# Side-chain replacements in a minibinder against a CopC domain

The target is a CopC domain-containing protein from Brevundimonas: MIRFMPIAVASALALSASPVLSHARLVSATPASGAVVSAPRTISLTFSERFAAPFSNVEVEDGRGRAIALTKTVSEDGKTLGGSFAAPLSAGTYRVTWAIAAADGHRMTGNYSFTVR

The starting design is a helical minibinder of 93 residues: SDEEVARIMRNILRVIQQQHRQFQQQPPAPRVTRRQHERLLREVEEPIKEMEKLLKQAEEAVRKGRTRKFKRIAKKMHKAIDRAYSLLEQLAQ

Co-folded model of the target and the binder:
Amino acid sequence: MIRFMPIAVASALALSASPVLSHARLVSATPASGAVVSAPRTISLTFSERFAAPFSNVEVEDGRGRAIALTKTVSEDGKTLGGSFAAPLSAGTYRVTWAIAAADGHRMTGNYSFTVR
Amino acid sequence: SDEEVARIMRNILRVIQQQHRQFQQQPPAPRVTRRQHERLLREVEEPIKEMEKLLKQAEEAVRKGRTRKFKRIAKKMHKAIDRAYSLLEQLAQ
């Protein structure tokens, strides 16, 4: 049984002869979407399926749109994309933008925010 | 492995080529003018051709066991993939 979730580009994919039924979605994140946390040093995004690490990425921006340096990691099972910040994040709101490539060649993207106090 | 990554490159290229062909056969999306639609269809051809070239090079690097070269090719492929998807997303608006 396969259930399909639309993504930001789902309407373009739905125009194919057979809409790609992508199962990859963001299952959990630390910090979580909407969370309020103190001085995090890391970020972790876990997806429902394996992704192609070389063609996947995560970026973090502060409230002024400035990119935050991130040393990226991928878990051994290929389902968790994460990284370490050069320093604990200062107070403010941060936006996470992610893109993963599924093994079947389809791309999934998303974004969310968290707050550091 | 490099072999698995090269297979994924081929899959991504196939998906992007399919989407490009589909947009060629459709009228512009609601928020896209006809001029923008035609321009974007032409612009996406360049990253697609780059991906085709890089895939051939990646497959050769796998056959020859050239791991450092493969890593460099994969980085270039990632950039081409992102550019192609960015243009396709604009076509879908």

The site on the target combines loop residues A52, P54, F55, S56, A103 and D104 with strand residues N57, A101, A102, G105, H106, R107 and T109. The binder meets it with helices 1 and 3. Every structure and binding effect described here is computed, and none has been measured.

Each trial alters the current lead, which is initially the starting design, and is compared with it. Replacements are always in the binder.

## Trial 1

Problem: What does D2N, at the beginning of helix 1, do to predicted affinity?

Solution: Predicted affinity is about level, and the current lead is unchanged. Neither D2 nor N2 makes lasting contact with the target, so exchanging the acid for an amide probably leaves the interface undisturbed.

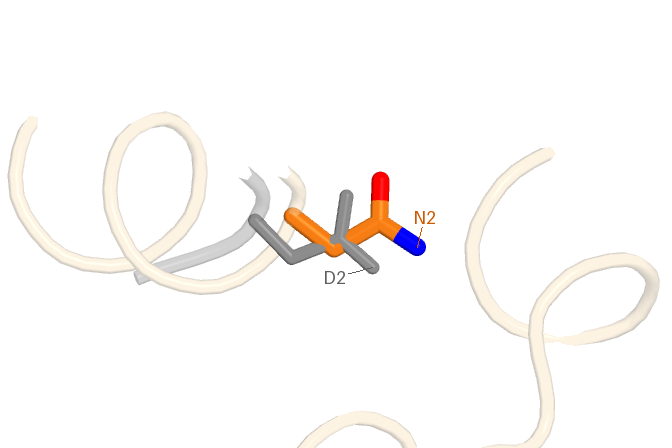
D2N, with no target residue near enough to draw; close-ups show old side chains in gray, new ones in orange and target residues in blue. Each close-up shows one of several predicted models, with close polar atoms joined by dashes; the text goes by what most predictions agree on, which may be fewer bonds.

## Trial 2

Problem: How does the binder fare with Q19N in helix 1 and Q26L in the following loop?

Solution: Predicted affinity falls, and the pair is dropped. Position 19 has no stable target partner before or after. Q26 rests against target L15, a contact that L26 does not keep despite being more hydrophobic. That loss may matter, but the two replacements cannot be judged separately.

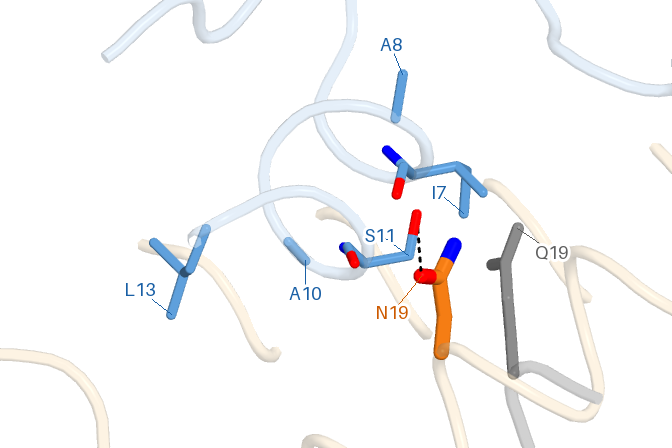
Q19N, shown with target I7, A8, A10, S11 and L13.

## Trial 3

Problem: What follows from D82W, which puts a large aromatic residue in helix 3?

Solution: The replacement is predicted to be damaging and is not kept. D82 forms a salt bridge with target R107, whereas W82 only grazes that arginine. Tryptophan can stack against a guanidinium group, but here it apparently offers too little to make up for the lost charge pair.

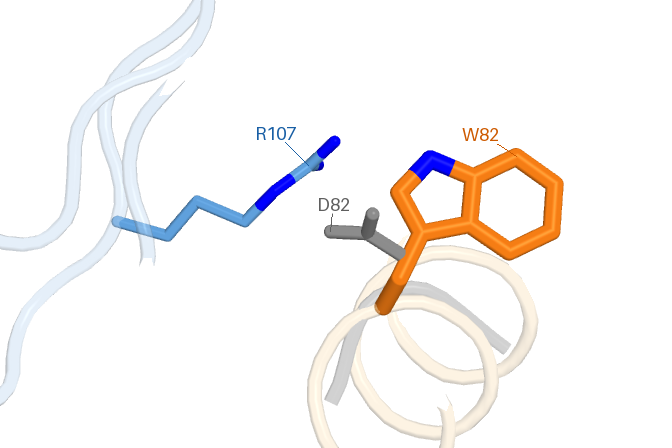
D82W, shown with target R107.

## Trial 4

Problem: What is the effect of Q22F in helix 1 together with Q26A in the loop?

Solution: This variant is a poorer predicted binder, so the current lead stays. Q22 brushes target L15 and Q26 lies against it, while neither F22 nor A26 settles on the target. Losing touch with L15 is a possible cause, though the share of each replacement is unknown.

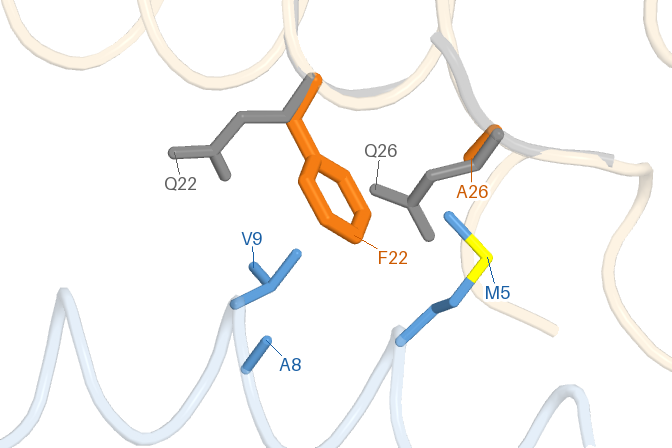
Q22F and Q26A, with the old binder overlaid on the new pose and target M5, A8 and V9 drawn.

## Trial 5

Problem: How does helix 3 respond to two smaller, hydroxyl-bearing residues, H78S and Y85T?

Solution: The pair is predicted to be tolerated, with no clear gain, and is not adopted. S78 keeps the histidine's hydrogen bond to the backbone of target P54 and its contact with F55, but no longer packs against P54. Y85 hydrogen-bonds to the target's G105 backbone and leans on R107, while T85 only skims R107.

The binder also moves on the target, and its I81 now meets R107. This rearrangement may compensate for the losses.

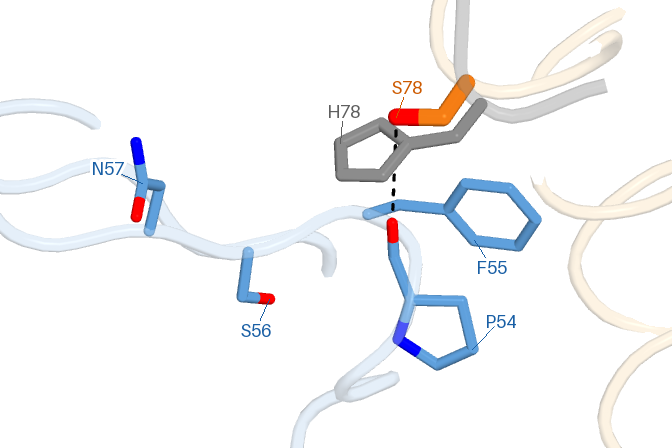
H78S, shown with target P54, F55, S56 and N57.

## Trial 6

Problem: What happens when E89Q removes a negative charge near the end of helix 3?

Solution: Predicted affinity hardly moves, and E89 stays. The glutamate has only a glancing contact with target R107, and Q89 has no persistent contact. An acid at the fringe of this arginine seems to contribute little.

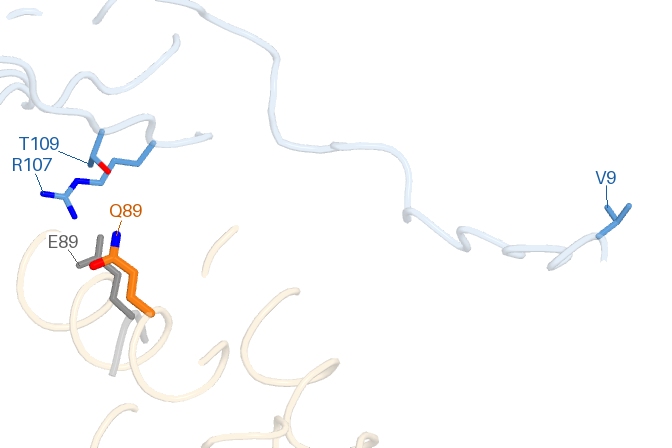
E89Q, shown with target V9, R107 and T109.

## Trial 7

Problem: What comes of combining E4V and Q22N, both in helix 1?

Solution: The combination is predicted to be damaging and is set aside. E4 forms a salt bridge with target R50, which valine cannot make. The shorter N22 also gives up the faint contact between Q22 and target L15. Either loss could contribute, as could the lower helix propensity of both new residues.

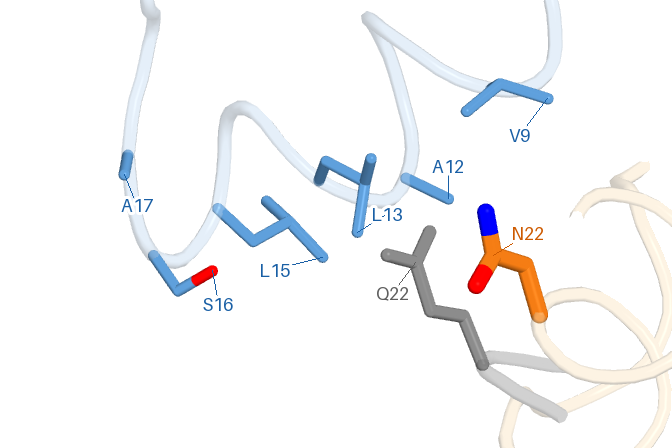
Q22N, shown with target V9, A12, L13, L15, S16 and A17.

## Trial 8

Problem: How does the design fare with Q19K in helix 1 and L87P in helix 3?

Solution: Predicted affinity rises, and this variant becomes the current lead, carrying both replacements forward. Neither position has a lasting target contact before or after, and binder Y85 loses its hydrogen bond to the target's G105 backbone. The contacts therefore do not explain the gain. Proline often bends or ends a helix, so an indirect effect is possible, but neither replacement can be credited alone.

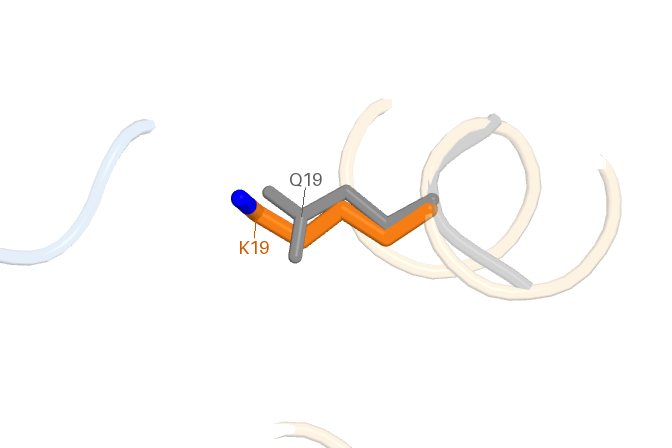
Q19K, with the old binder overlaid on the new pose and no target residue near enough to draw.

## Trial 9

Problem: What does I8L, a swap between isomers in helix 1, do to predicted affinity?

Solution: It falls, and I8 is retained. Both side chains nestle against target A52, F55 and A103, but with leucine present, binder H78 loses a contact it has with target S56 in the current lead. Leucine branches one carbon farther from the backbone, which may seat the binder differently. Shape appears to matter here as well as hydrophobicity.

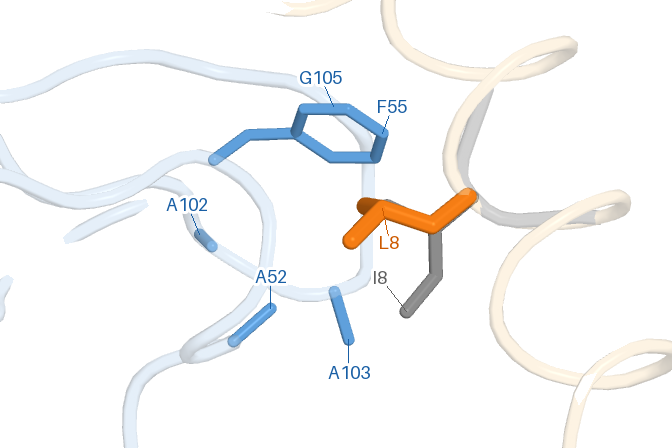
I8L, with the old binder overlaid on the new pose and target A52, F55, A102, A103 and G105 drawn.

## Trial 10

Problem: What is the result of M9I, one position farther along helix 1?

Solution: M9I gives a poorer predicted binder and is discarded. Isoleucine touches target F55 as methionine does, but the neighboring binder residue I8 loses its own contact with that ring. Flexible, unbranched methionine may fit around F55 in a way that the stiffer, β-branched isoleucine cannot.

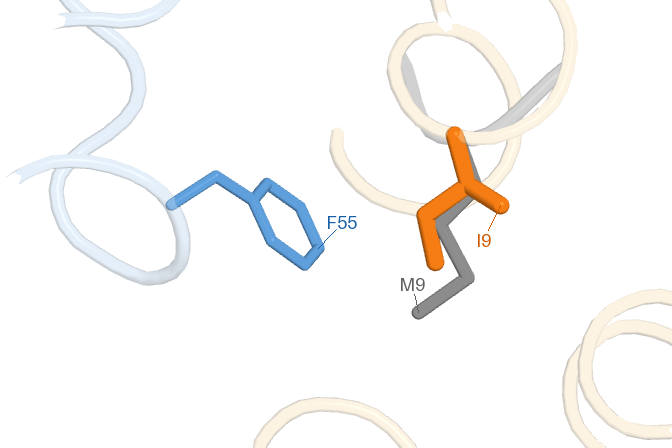
M9I, shown with target F55.

## Trial 11

Problem: What happens when V5A in helix 1 and I81V in helix 3 shorten two hydrophobic side chains?

Solution: Predicted affinity falls steeply, and the current lead stands. V5 sits against target P54 and F55, whereas A5 engages neither. I81 presses on F55, which V81 only just reaches, and binder I8 loses the ring as well. Together the replacements probably leave F55 poorly covered, giving up nonpolar burial from both helices.

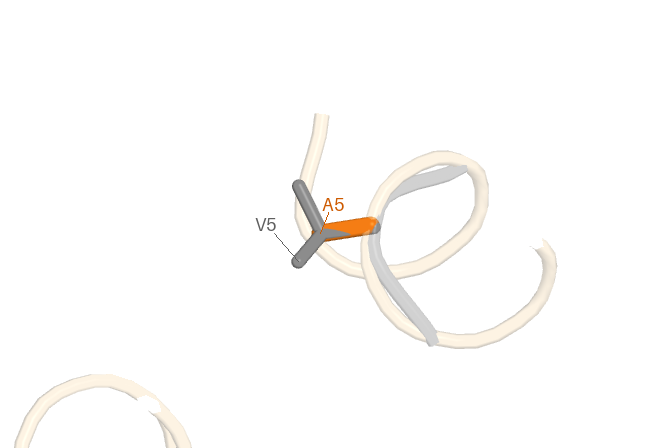
V5A, with the old binder overlaid on the new pose and no target residue near enough to draw.

## Trial 12

Problem: How does I8F in helix 1, paired with Y85N in helix 3, affect the design?

Solution: The variant is a much poorer predicted binder and is not carried forward. F8 keeps target A52 and A103 but loses F55, while N85 still lies against target R107, as the tyrosine does. The binder's H78 parts from target S56, and its D82 loses the salt bridge to R107.

New contacts appear, with binder I12 meeting target A101 and E89 forming a salt bridge to R107, but they apparently do not compensate. As with I8L, a different shape at position 8 may unsettle the fit, although Y85N could share responsibility.

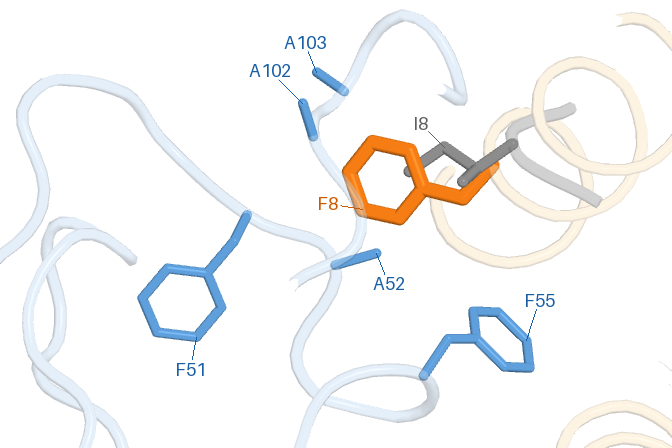
I8F, shown with target F51, A52, F55, A102 and A103.

## Trial 13

Problem: What does E89Q do now that the current lead contains K19 and P87?

Solution: It is predicted to be tolerated, without clear benefit, and the current lead remains. Here E89 has no regular target partner, and Q89 just brushes target T109. In both backgrounds, this charge seems to matter little.

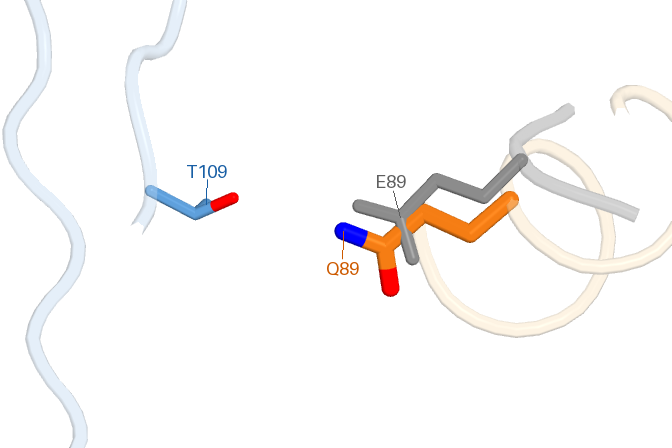
E89Q, shown with target T109.

## Trial 14

Problem: What follows from E4D in helix 1 combined with Y85R in helix 3?

Solution: The pair is predicted to be severely damaging and is dropped. In the current lead, E4 no longer holds target R50, and D4 only grazes it. R85 lies against target R107 as Y85 does, but brings like charges together. The salt bridge from binder D82 to R107 disappears, as do the contacts of binder I8 with F55 and binder H78 with S56. Repulsion is a plausible cause, though E4D may contribute.

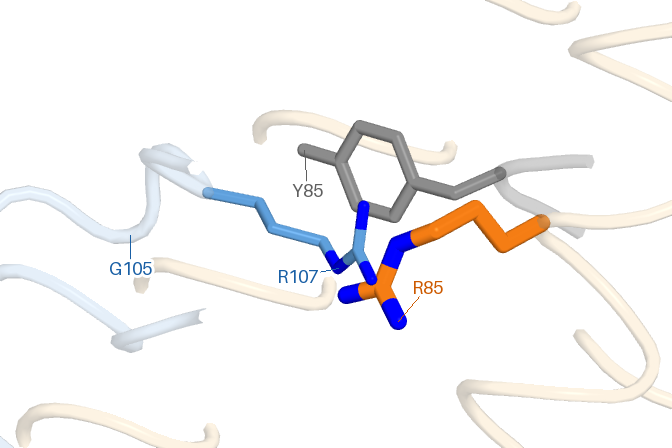
Y85R, shown with target G105 and R107.

## Trial 15

Problem: How does helix 1 respond to the polar replacements V5R and M9Q?

Solution: Predicted affinity falls sharply, and neither is kept. Beforehand, V5 covers target P54 and F55, and M9 also touches F55. Afterward, the binder cannot be placed reliably on the target, so its new contacts are unknown. A charge and an amide are probably poor partners for this nonpolar patch, since burying them costs hydrogen bonds to water.

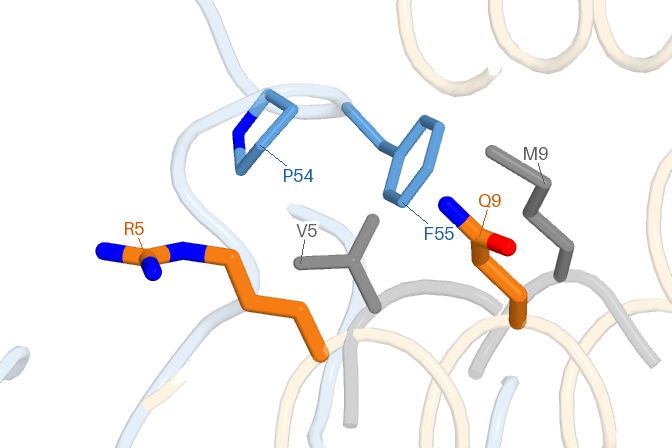
V5R and M9Q, shown with target P54 and F55.

## Trial 16

Problem: What is the effect of A74V, which enlarges a small side chain in helix 3?

Solution: A74V is predicted to be advantageous and joins the current lead. A74 scarcely reaches target F55, while V74 sits firmly against it. The added methyl groups probably fill spare room beside the ring. Because this replacement is made alone, the predicted gain can be assigned to it.

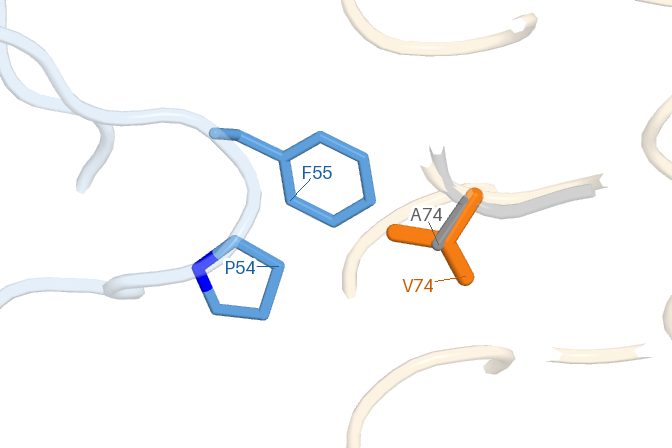
A74V, shown with target P54 and F55.

## Trial 17

Problem: What comes of I12F in helix 1 together with H78T in helix 3?

Solution: The result is a far poorer predicted binder, so the current lead is kept. F12 preserves the contacts of I12 with target F55 and G105 and adds A101, and binder Y85 regains its hydrogen bond to the G105 backbone. T78, however, only skims target P54 and F55, losing the histidine's hydrogen bond to the P54 backbone and its contact with S56.

That hydrogen bond may be important, since S78 keeps it in the tolerated pair of trial 5. Crowding by F12 is another possible cause.

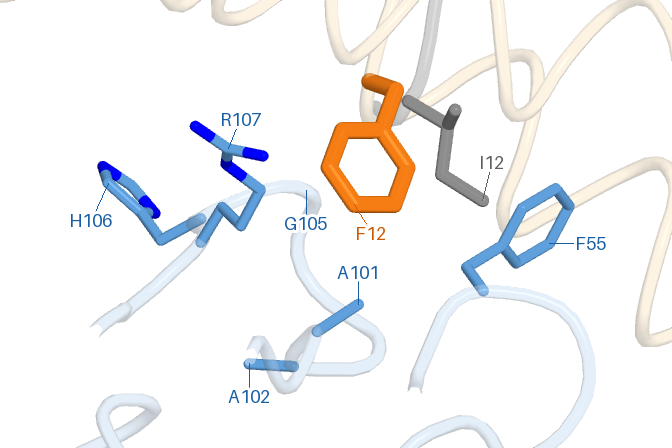
I12F, shown with target F55, A101, A102, G105, H106 and R107.

## The final design and what the target favors

The best design overall carries Q19K, A74V and L87P: SDEEVARIMRNILRVIQQKHRQFQQQPPAPRVTRRQHERLLREVEEPIKEMEKLLKQAEEAVRKGRTRKFKRIVKKMHKAIDRAYSPLEQLAQ

It is a much better predicted binder than the starting design, and its interface is modelled with confidence.

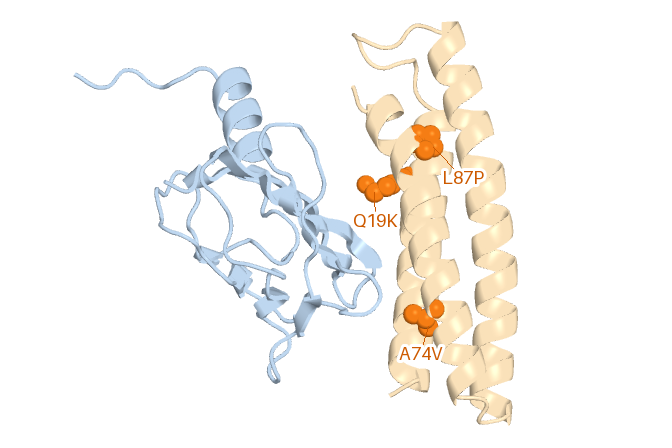
The final complex, with the target in pale blue, the binder in pale orange and the side chains that differ from the start as orange spheres.

Above all, the predictions favor a close nonpolar fit around target F55. Binder V5, I8, M9 and I12 supply it from helix 1, and V74, M77, H78 and I81 from helix 3. Valine is favored over alanine at 74, isoleucine over leucine at 8, and methionine over isoleucine at 9.

Polar contacts border this cluster. The predictions favor an acid at binder position 82 to pair with target R107, and appear to favor a residue at 78 that can hydrogen-bond to the target's P54 backbone. Binder Y85 rests on R107. Binder N11 hydrogen-bonds to the target's A103 backbone and touches D104, while binder V15 covers target G105 and H106, although no trial varies N11, V15 or M77. The charges at binder positions 2 and 89 seem dispensable, and K19 and P87 are favored as a pair for reasons the contacts do not reveal.

The predictions argue against trading the salt bridge at 82 for aromatic bulk. On the evidence of paired replacements, they also discourage shrinking 5 and 81, making 5 and 9 polar, putting phenylalanine at 8 or 12, and placing a positive charge at 85 beside target R107.